# Editing a minibinder against ribonuclease H

The target is ribonuclease H from Methanoregula, a member of an enzyme family that cleaves the RNA strand of RNA-DNA hybrids. The site centres on a helix where alanines and a leucine lie among polar and charged residues, and it extends into nearby loops.

Target sequence: MLLSFMVMSGSHSEKSASPTLTVYTDGASRGNPGLAAYGFIFVRNNEIIFEEARTIGTATNNTAEYYAILSALKKATEFASESILVYSDSELVIKQINNQYRITKPHLAQLRAELALLEKNFTDLHFRNVPRENIFIRRCDELCNRALDRETEV

The starting binder has 81 residues. Its second and third helices face the site, and it ends in a long acidic tail.

Starting sequence: QSELEEVAIEILEVLEKAIEKGYNVTASLIKLIIKHLLESGDVEKAREVLEAFRQIFGIDDGGESLEEEDEDEEEEEEEEQ

This is the structural model for those sequences.
Amino acid sequence: MLLSFMVMSGSHSEKSASPTLTVYTDGASRGNPGLAAYGFIFVRNNEIIFEEARTIGTATNNTAEYYAILSALKKATEFASESILVYSDSELVIKQINNQYRITKPHLAQLRAELALLEKNFTDLHFRNVPRENIFIRRCDELCNRALDRETEV
Amino acid sequence: QSELEEVAIEILEVLEKAIEKGYNVTASLIKLIIKHLLESGDVEKAREVLEAFRQIFGIDDGGESLEEEDEDEEEEEEEEQ
């Protein structure tokens, strides 16, 4: 059932020079809270070079979005990149991460604190909001829905 | 003498204050702190974490931001569309 081969993109042959790694993330839930999943993709030179989606049990949509970002950054340590740019269509989460919004929910503040620790693994890391219509965000949404569909069809 | 140990203690004090304010401090967070403090040994990164936690949990040494426009938008929980 778990088919996302995070196979070592064996592509550790990726000795590309100082490339920017662009990350797109999405969190989804069926109900809020409800059965939830995260999805993310890595893009380089306008090509998807890695993708992952996974259900996370019952959660809210915002929690799923934080998990998508956390999981993506944990995976990103396996890629040689001088610069990482993370995109999400969640304006609220991006503004919380960029210190533009106060975080009032205790469980989100805890996830944000975990993220702050992961951020220290990277020297050039930025987070930006993009519209939901972005083609790569839509791909992340598709990955989330596939993971959720597999979970409910058992 | 270890300056890293002093910063780690300050981090724990911030977390204690966060718990008093009703925030969650989970084993997952503690494991990440240990991993990053132990593996890096980098005092400057530890100080950056301390400052980030003070901001995240709203634990200031007594000042309030004056910029204010305290229009923090509330968190929204919506289904994915």

All structures and binding outcomes described here are computed, and none has been measured in an experiment. Each mutant is made from, and compared with, the best design so far, called the reference. Edited residues always belong to the binder, and their contact partners to the target.

1. Four edits are made together: Glu48 to Arg and Gln55 to His in helix 3, and Glu73 to Gln and Glu80 to Leu in the tail. Glu48 forms a salt bridge with target Lys120, while the others only graze the target. The mutant is predicted to bind far worse, and it has no reliable modelled pose. Repulsion between Arg48 and the lysine is a plausible cause, though the edits cannot be separated.

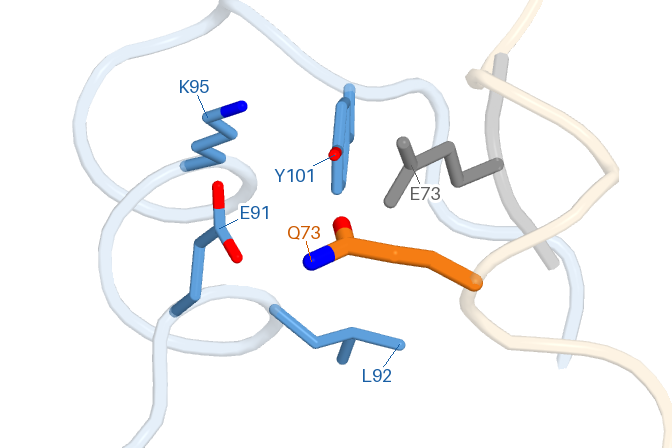
Glu73 to Gln, overlaid on the reference pose, with the old side chain gray, the new one orange, and target Glu91, Leu92, Lys95 and Tyr101 blue. Dashes in these pictures mark polar contacts in a single prediction; a bond that most other predictions lack is treated as absent in the text.

2. This mutant combines Lys45 to Ile, Glu48 to Ile, Phe53 to Asp and Glu75 to Gln. In helix 3, Lys45 and Glu48 engage target Lys120, and Phe53 rests on target Ala113 and Leu117. In the tail, Glu75 meets target Leu92 and Leu108. The set is predicted to be highly deleterious. No dependable pose emerges, perhaps because polar partners of the lysine are removed while a charge is placed against a nonpolar patch.

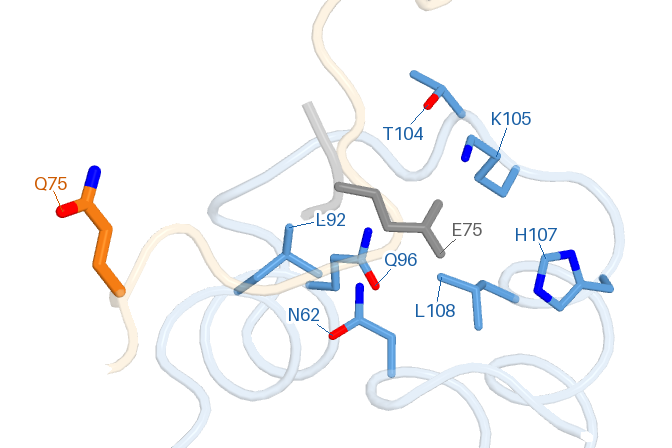
Glu75 to Gln on the reference pose, near target Asn62, Leu92, His107 and Leu108.

3. The edits are Thr26 to His, Glu73 to Phe and Glu78 to Gln. Thr26, in the loop before helix 2, hydrogen-bonds to target Gln110, and the two glutamates make only glancing contacts. Much worse binding is predicted. His26 still reaches Gln110, with a backbone hydrogen bond, Phe73 lies against target Tyr101, and Gln78 has no lasting partner. These contacts do not readily explain so large a loss.

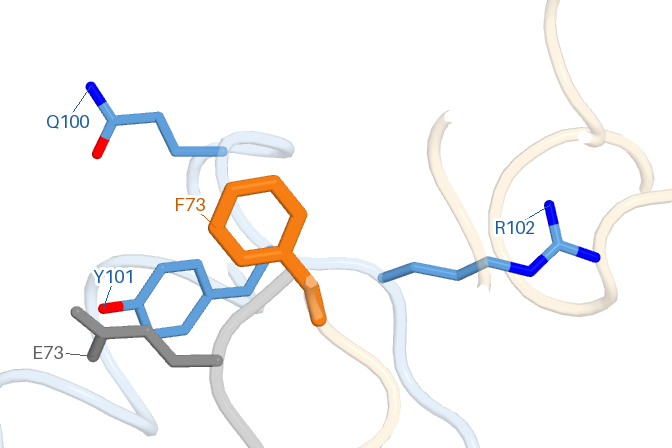
Glu73 to Phe, beside target Gln100, Tyr101 and Arg102.

4. Gln55 to Arg changes a helix 3 residue that just reaches target Asn99. The mutant is predicted to bind better and becomes the reference. Arg55 now packs against Asn99, and binder Leu66 gains a contact with target Tyr101. The longer side chain probably spans the gap to this target loop more easily.

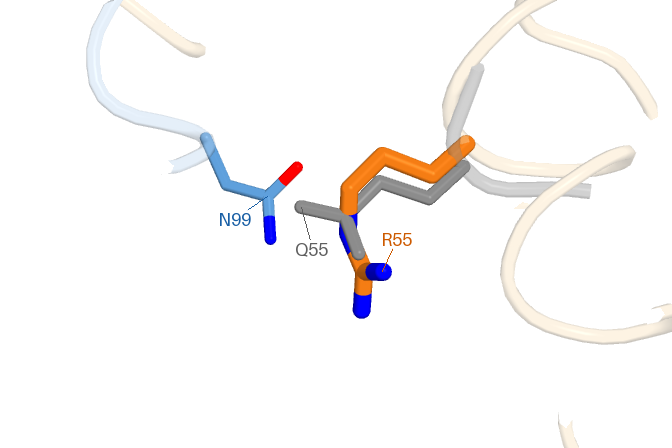
Gln55 to Arg, beside target Asn99.

5. Ile33 to Phe is joined by Phe53 to Gln and Glu67 to Asp. Ile33, in helix 2, and Phe53 both cover target Leu117, and Glu67 brushes target Gln100 from the tail. Together the edits are predicted to be very harmful, and the binder cannot be placed with confidence. Crowding at position 33 or loss of the nonpolar ring at position 53 could be responsible.

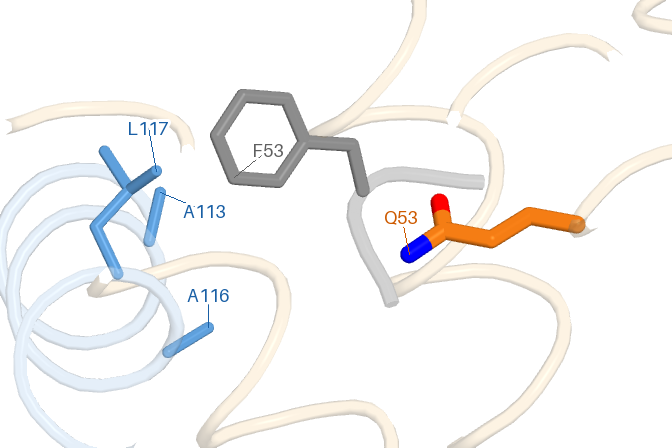
Phe53 to Gln on the reference pose, with target Ala113, Ala116 and Leu117.

6. His36 to Trp enlarges a helix 2 residue that touches target Leu117 and hydrogen-bonds to target Asn121. The edit is predicted to be neutral and is not kept. Trp36 lies across target Leu117 and Lys120, but the bond to Asn121 disappears, as does one between binder Ser28 and target Glu114. Added packing may roughly offset the lost polar contacts.

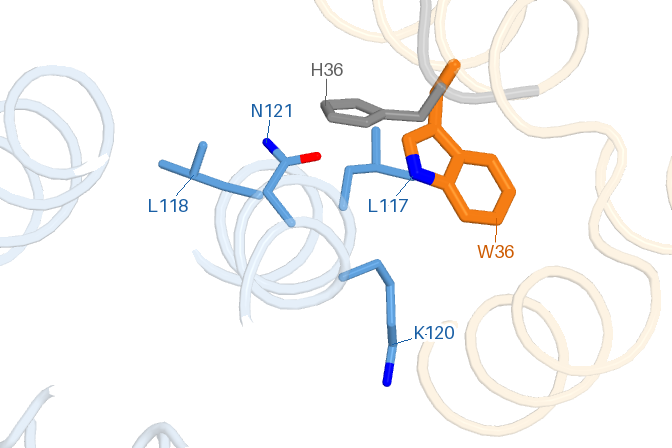
His36 to Trp, with target Leu117, Leu118, Lys120 and Asn121.

7. Glu73 to Asp shortens a tail residue that, in the current reference, hydrogen-bonds to target Asn32, Thr60 and His107. Predicted binding is about the same, so the reference stands. Asp73 keeps no stable contact, while binder Arg55 gains a hydrogen bond to target Asn99. Either that bond compensates or these tail contacts are worth little.

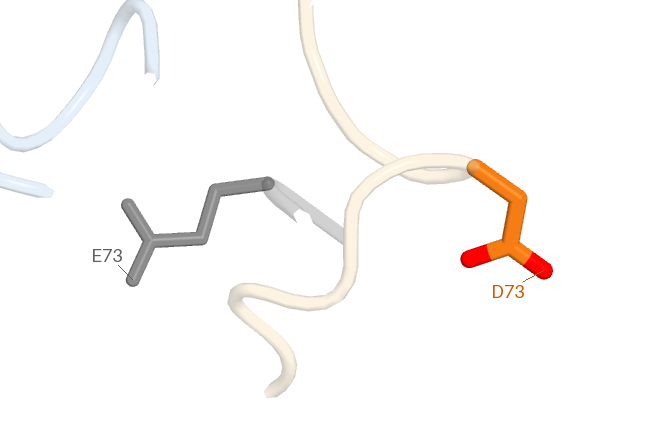
Glu73 to Asp, with the earlier binder overlaid on the new pose and no target residue close enough to draw.

8. Leu29 to Phe alters a helix 2 residue seated on target Gln110, Ala113 and Glu114. This mutant is predicted to bind worse. Phe29 keeps those partners and adds target Leu117, but binder Thr26 and Ser28 lose their hydrogen bonds to target Gln110 and Glu114, and binder Arg55 comes close to the like charge of target Arg112. The larger ring seems to gain contact at its neighbours' expense.

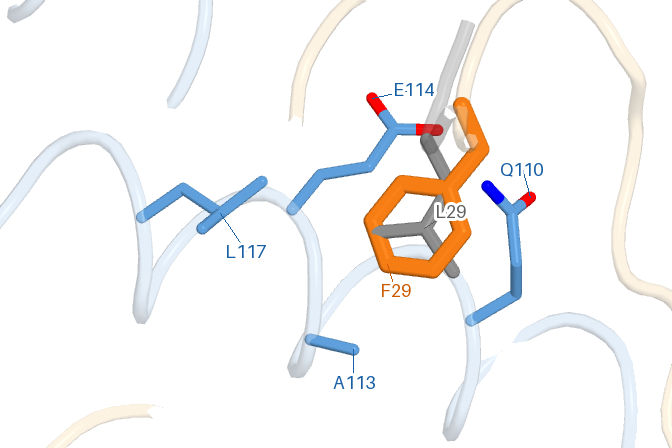
Leu29 to Phe, with target Gln110, Ala113, Glu114 and Leu117.

9. Leu29 to Pro comes with the tail edits Glu68 to Phe and Glu74 to Ser. Leu29 sits on the target helix, Glu68 has no regular partner, and Glu74 makes a backbone hydrogen bond to target Asn32. The combination is predicted to be strongly deleterious and yields no trustworthy pose. Proline lacks the amide hydrogen used in helical bonding, so it may distort helix 2.

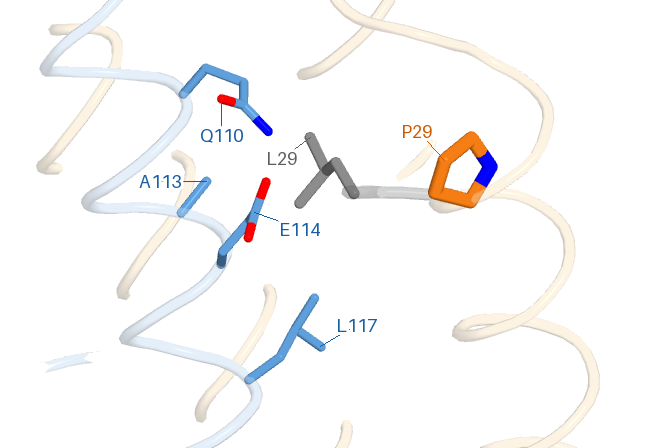
Leu29 to Pro on the reference pose, with target Gln110, Ala113, Glu114 and Leu117.

10. Here the edits are Ile56 to Asp, Glu69 to Ile, Glu71 to Ser and Glu74 to Asp. Ile56, in helix 3, fits against target Ala109, Arg112 and Ala113. Glu69 and Glu71 skim the target, and Glu74 bonds to target Asn32. The mutant is predicted to bind far worse, with its placement uncertain. Despite the nearby arginine, burying a carboxylate against two alanines is likely to be costly.

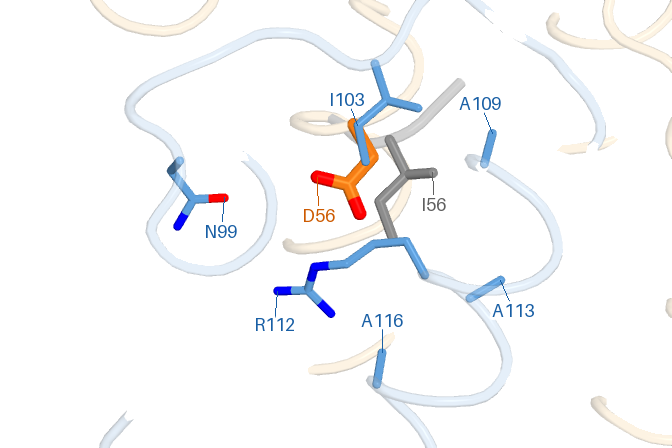
Ile56 to Asp, near target Ile103, Ala109, Arg112 and Ala113.

11. His36 to Trp is combined with Val49 to Leu and Gly58 to His. His36 contacts target Leu117 and Asn121, Val49 in helix 3 meets target Leu117 and Lys120, and Gly58, just past that helix, grazes target Arg102. The set is predicted to be beneficial and gives the new reference. In a shifted pose, Trp36 covers target Leu117 and Lys120, and Leu49 covers target Ala116 and Leu117. His58 lies against Arg102 and hydrogen-bonds to the backbone of target Ile103. Since Trp36 alone appears neutral, the gain probably requires at least one of the other edits.

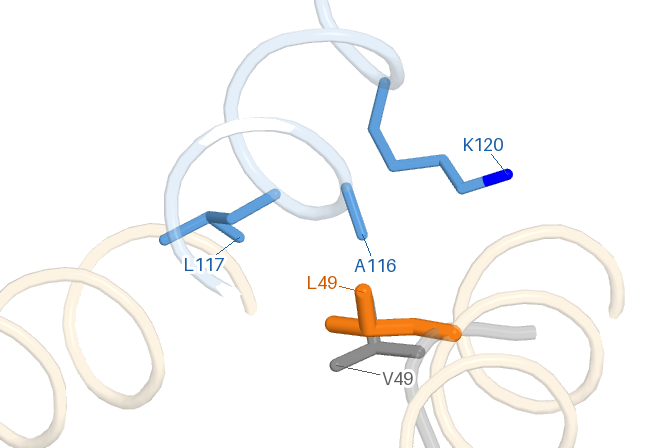
Val49 to Leu, with target Ala116, Leu117 and Lys120.

12. This mutant carries Asn24 to Leu in the loop before helix 2, Leu32 to Ala in helix 2, Ala52 to Asp in helix 3 and Glu76 to Asp in the tail. The first three old residues lightly touch target Gln110, Leu117 and Ala116 respectively, and Glu76 has no stable partner. Better binding is predicted, and all four edits pass into the reference. Leu24 packs against target Pro106, His107 and Gln110. Asp52 rests on Ala116 and takes over the salt bridge to target Lys120 from binder Glu48. These two are the likeliest contributors, as Ala32 and Asp76 add no contacts, but neither is tested alone.

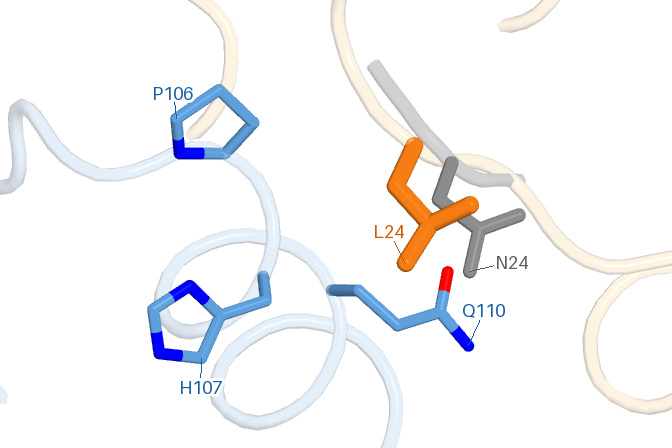
Asn24 to Leu, with target Pro106, His107 and Gln110.

13. Asp52 to Tyr replaces the residue that touches target Ala116 and pairs with target Lys120. This single edit is predicted to be very harmful. Tyr52 retains the alanine contact but cannot form the salt bridge, and the renewed pairing of binder Glu48 with the lysine does not make up for it. Because alanine is accommodated here in earlier references, the bulk of tyrosine probably matters along with the lost charge.

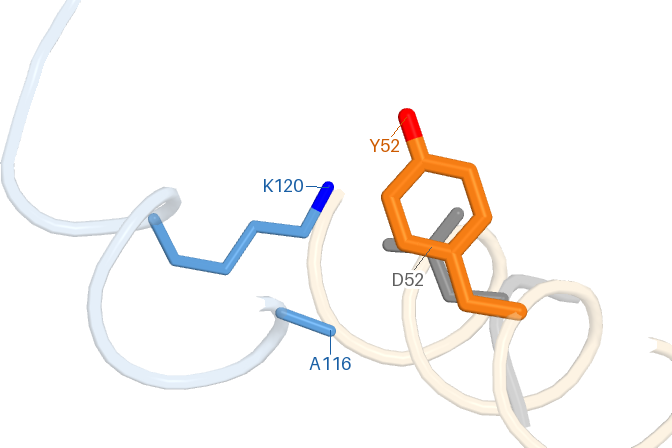
Asp52 to Tyr, with target Ala116 and Lys120.

14. Glu67 to Val removes a tail charge that lies at the edge of contact with target Gln100. The edit is predicted to be harmless but brings no gain, and it is not kept. The pose shifts, and Val67 finds no consistent partner, which suggests that the position contributes little.

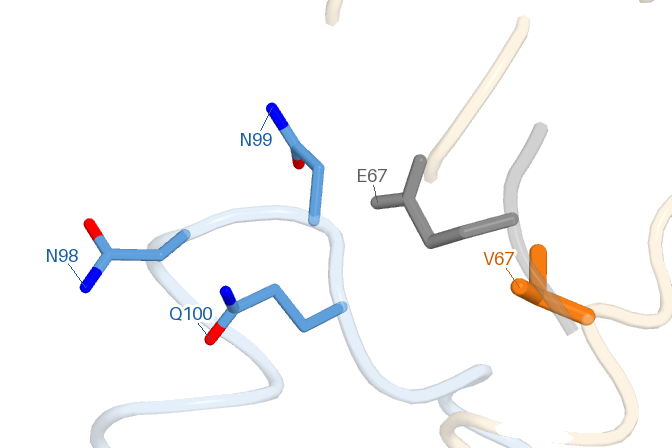
Glu67 to Val, near target Asn98, Asn99 and Gln100.

15. Glu48 to Asp, Ile56 to Arg and Gln81 to Asn are made together. Glu48 now only brushes target Lys120, Ile56 still sits on target Ala109, Arg112 and Ala113, and the terminal Gln81 has no fixed contact. The mutant is predicted to bind much worse and lacks a reliable pose. Arg56 is the main suspect, since it would bring a long, positive side chain to a nonpolar spot beside the target's arginine.

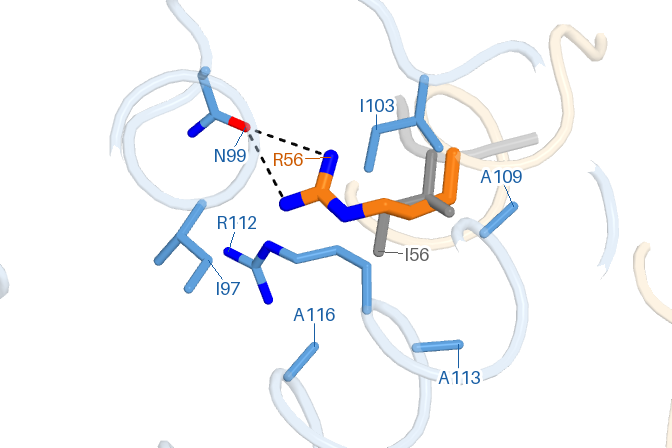
Ile56 to Arg, near target Ile103, Ala109, Arg112 and Ala113.

16. The edits are Val25 to Ala, Ile33 to Thr, Glu48 to Asp and Glu75 to Gln. The first three residues make marginal contact with target Gln110, Leu117 and Lys120 respectively, and Glu75 hydrogen-bonds to target Asn62. The set is predicted to be neutral, leaving the reference unchanged. The marginal contacts persist, Gln75 only grazes target Asn32, and binder Thr26 loses its hold on Gln110. The contacts do not explain why these losses cost so little. Tolerance of Asp48 here strengthens the case against Arg56 in the previous mutant.

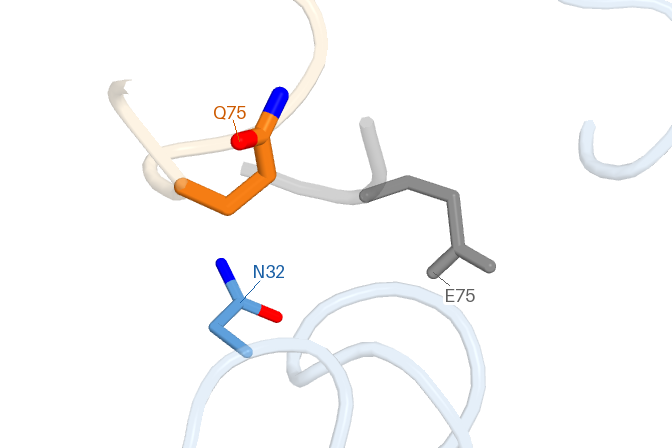
Glu75 to Gln near target Asn32, with the earlier binder overlaid on the new pose.

17. Glu67 to His places a ring at the tail position that skims target Gln100. The mutant is predicted to bind about as well as the reference and is not adopted. His67 makes only faint contact with target Arg102, again suggesting a position with little role at the interface.

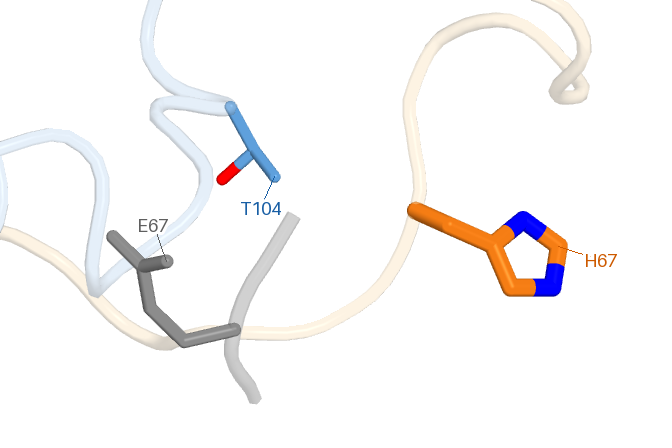
Glu67 to His near target Thr104, with the earlier binder overlaid on the new pose.

The best design is mutant 12. It carries Asn24 to Leu, Leu32 to Ala, His36 to Trp, Val49 to Leu, Ala52 to Asp, Gln55 to Arg, Gly58 to His and Glu76 to Asp. It is predicted to bind far better than the starting design, and its interface is modelled with confidence.

Final sequence: QSELEEVAIEILEVLEKAIEKGYLVTASLIKAIIKWLLESGDVEKARELLEDFRRIFHIDDGGESLEEEDEDEEEDEEEEQ

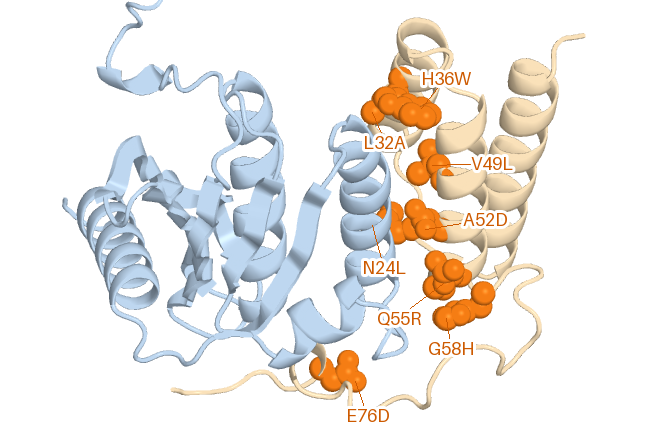
The final complex, with the target pale blue, the binder pale orange and the side chains that differ from the start as orange spheres.

Against this target, the predictions favor a nonpolar binder face over target Ala109, Ala113, Ala116 and Leu117. Binder Leu29, Leu49 and Ile56 supply its aliphatic side chains, and Tyr23, Trp36, Phe53 and Phe57 its rings. Fit matters as well as hydrophobicity, since leucine is preferred to phenylalanine at binder position 29.

Around that face, the predictions favor a short acidic side chain at binder position 52 to pair with target Lys120, whose backbone is held by binder Lys45, and an arginine at position 55 to reach target Asn99. Binder Leu24 beside target Pro106, and binder His58 beside target Arg102 and Ile103, also belong to the favored design, although each arrives with other edits.

The changes to avoid are added bulk at binder positions 29 and 52 and, on the less direct evidence of combined edits, proline at 29, a polar residue at 53, a charge of either sign at 56 and a positive charge facing target Lys120. Single edits in the acidic tail, at positions 67 and 73, leave predicted binding about the same, so the helical face and its adjoining loops appear to deserve the most care.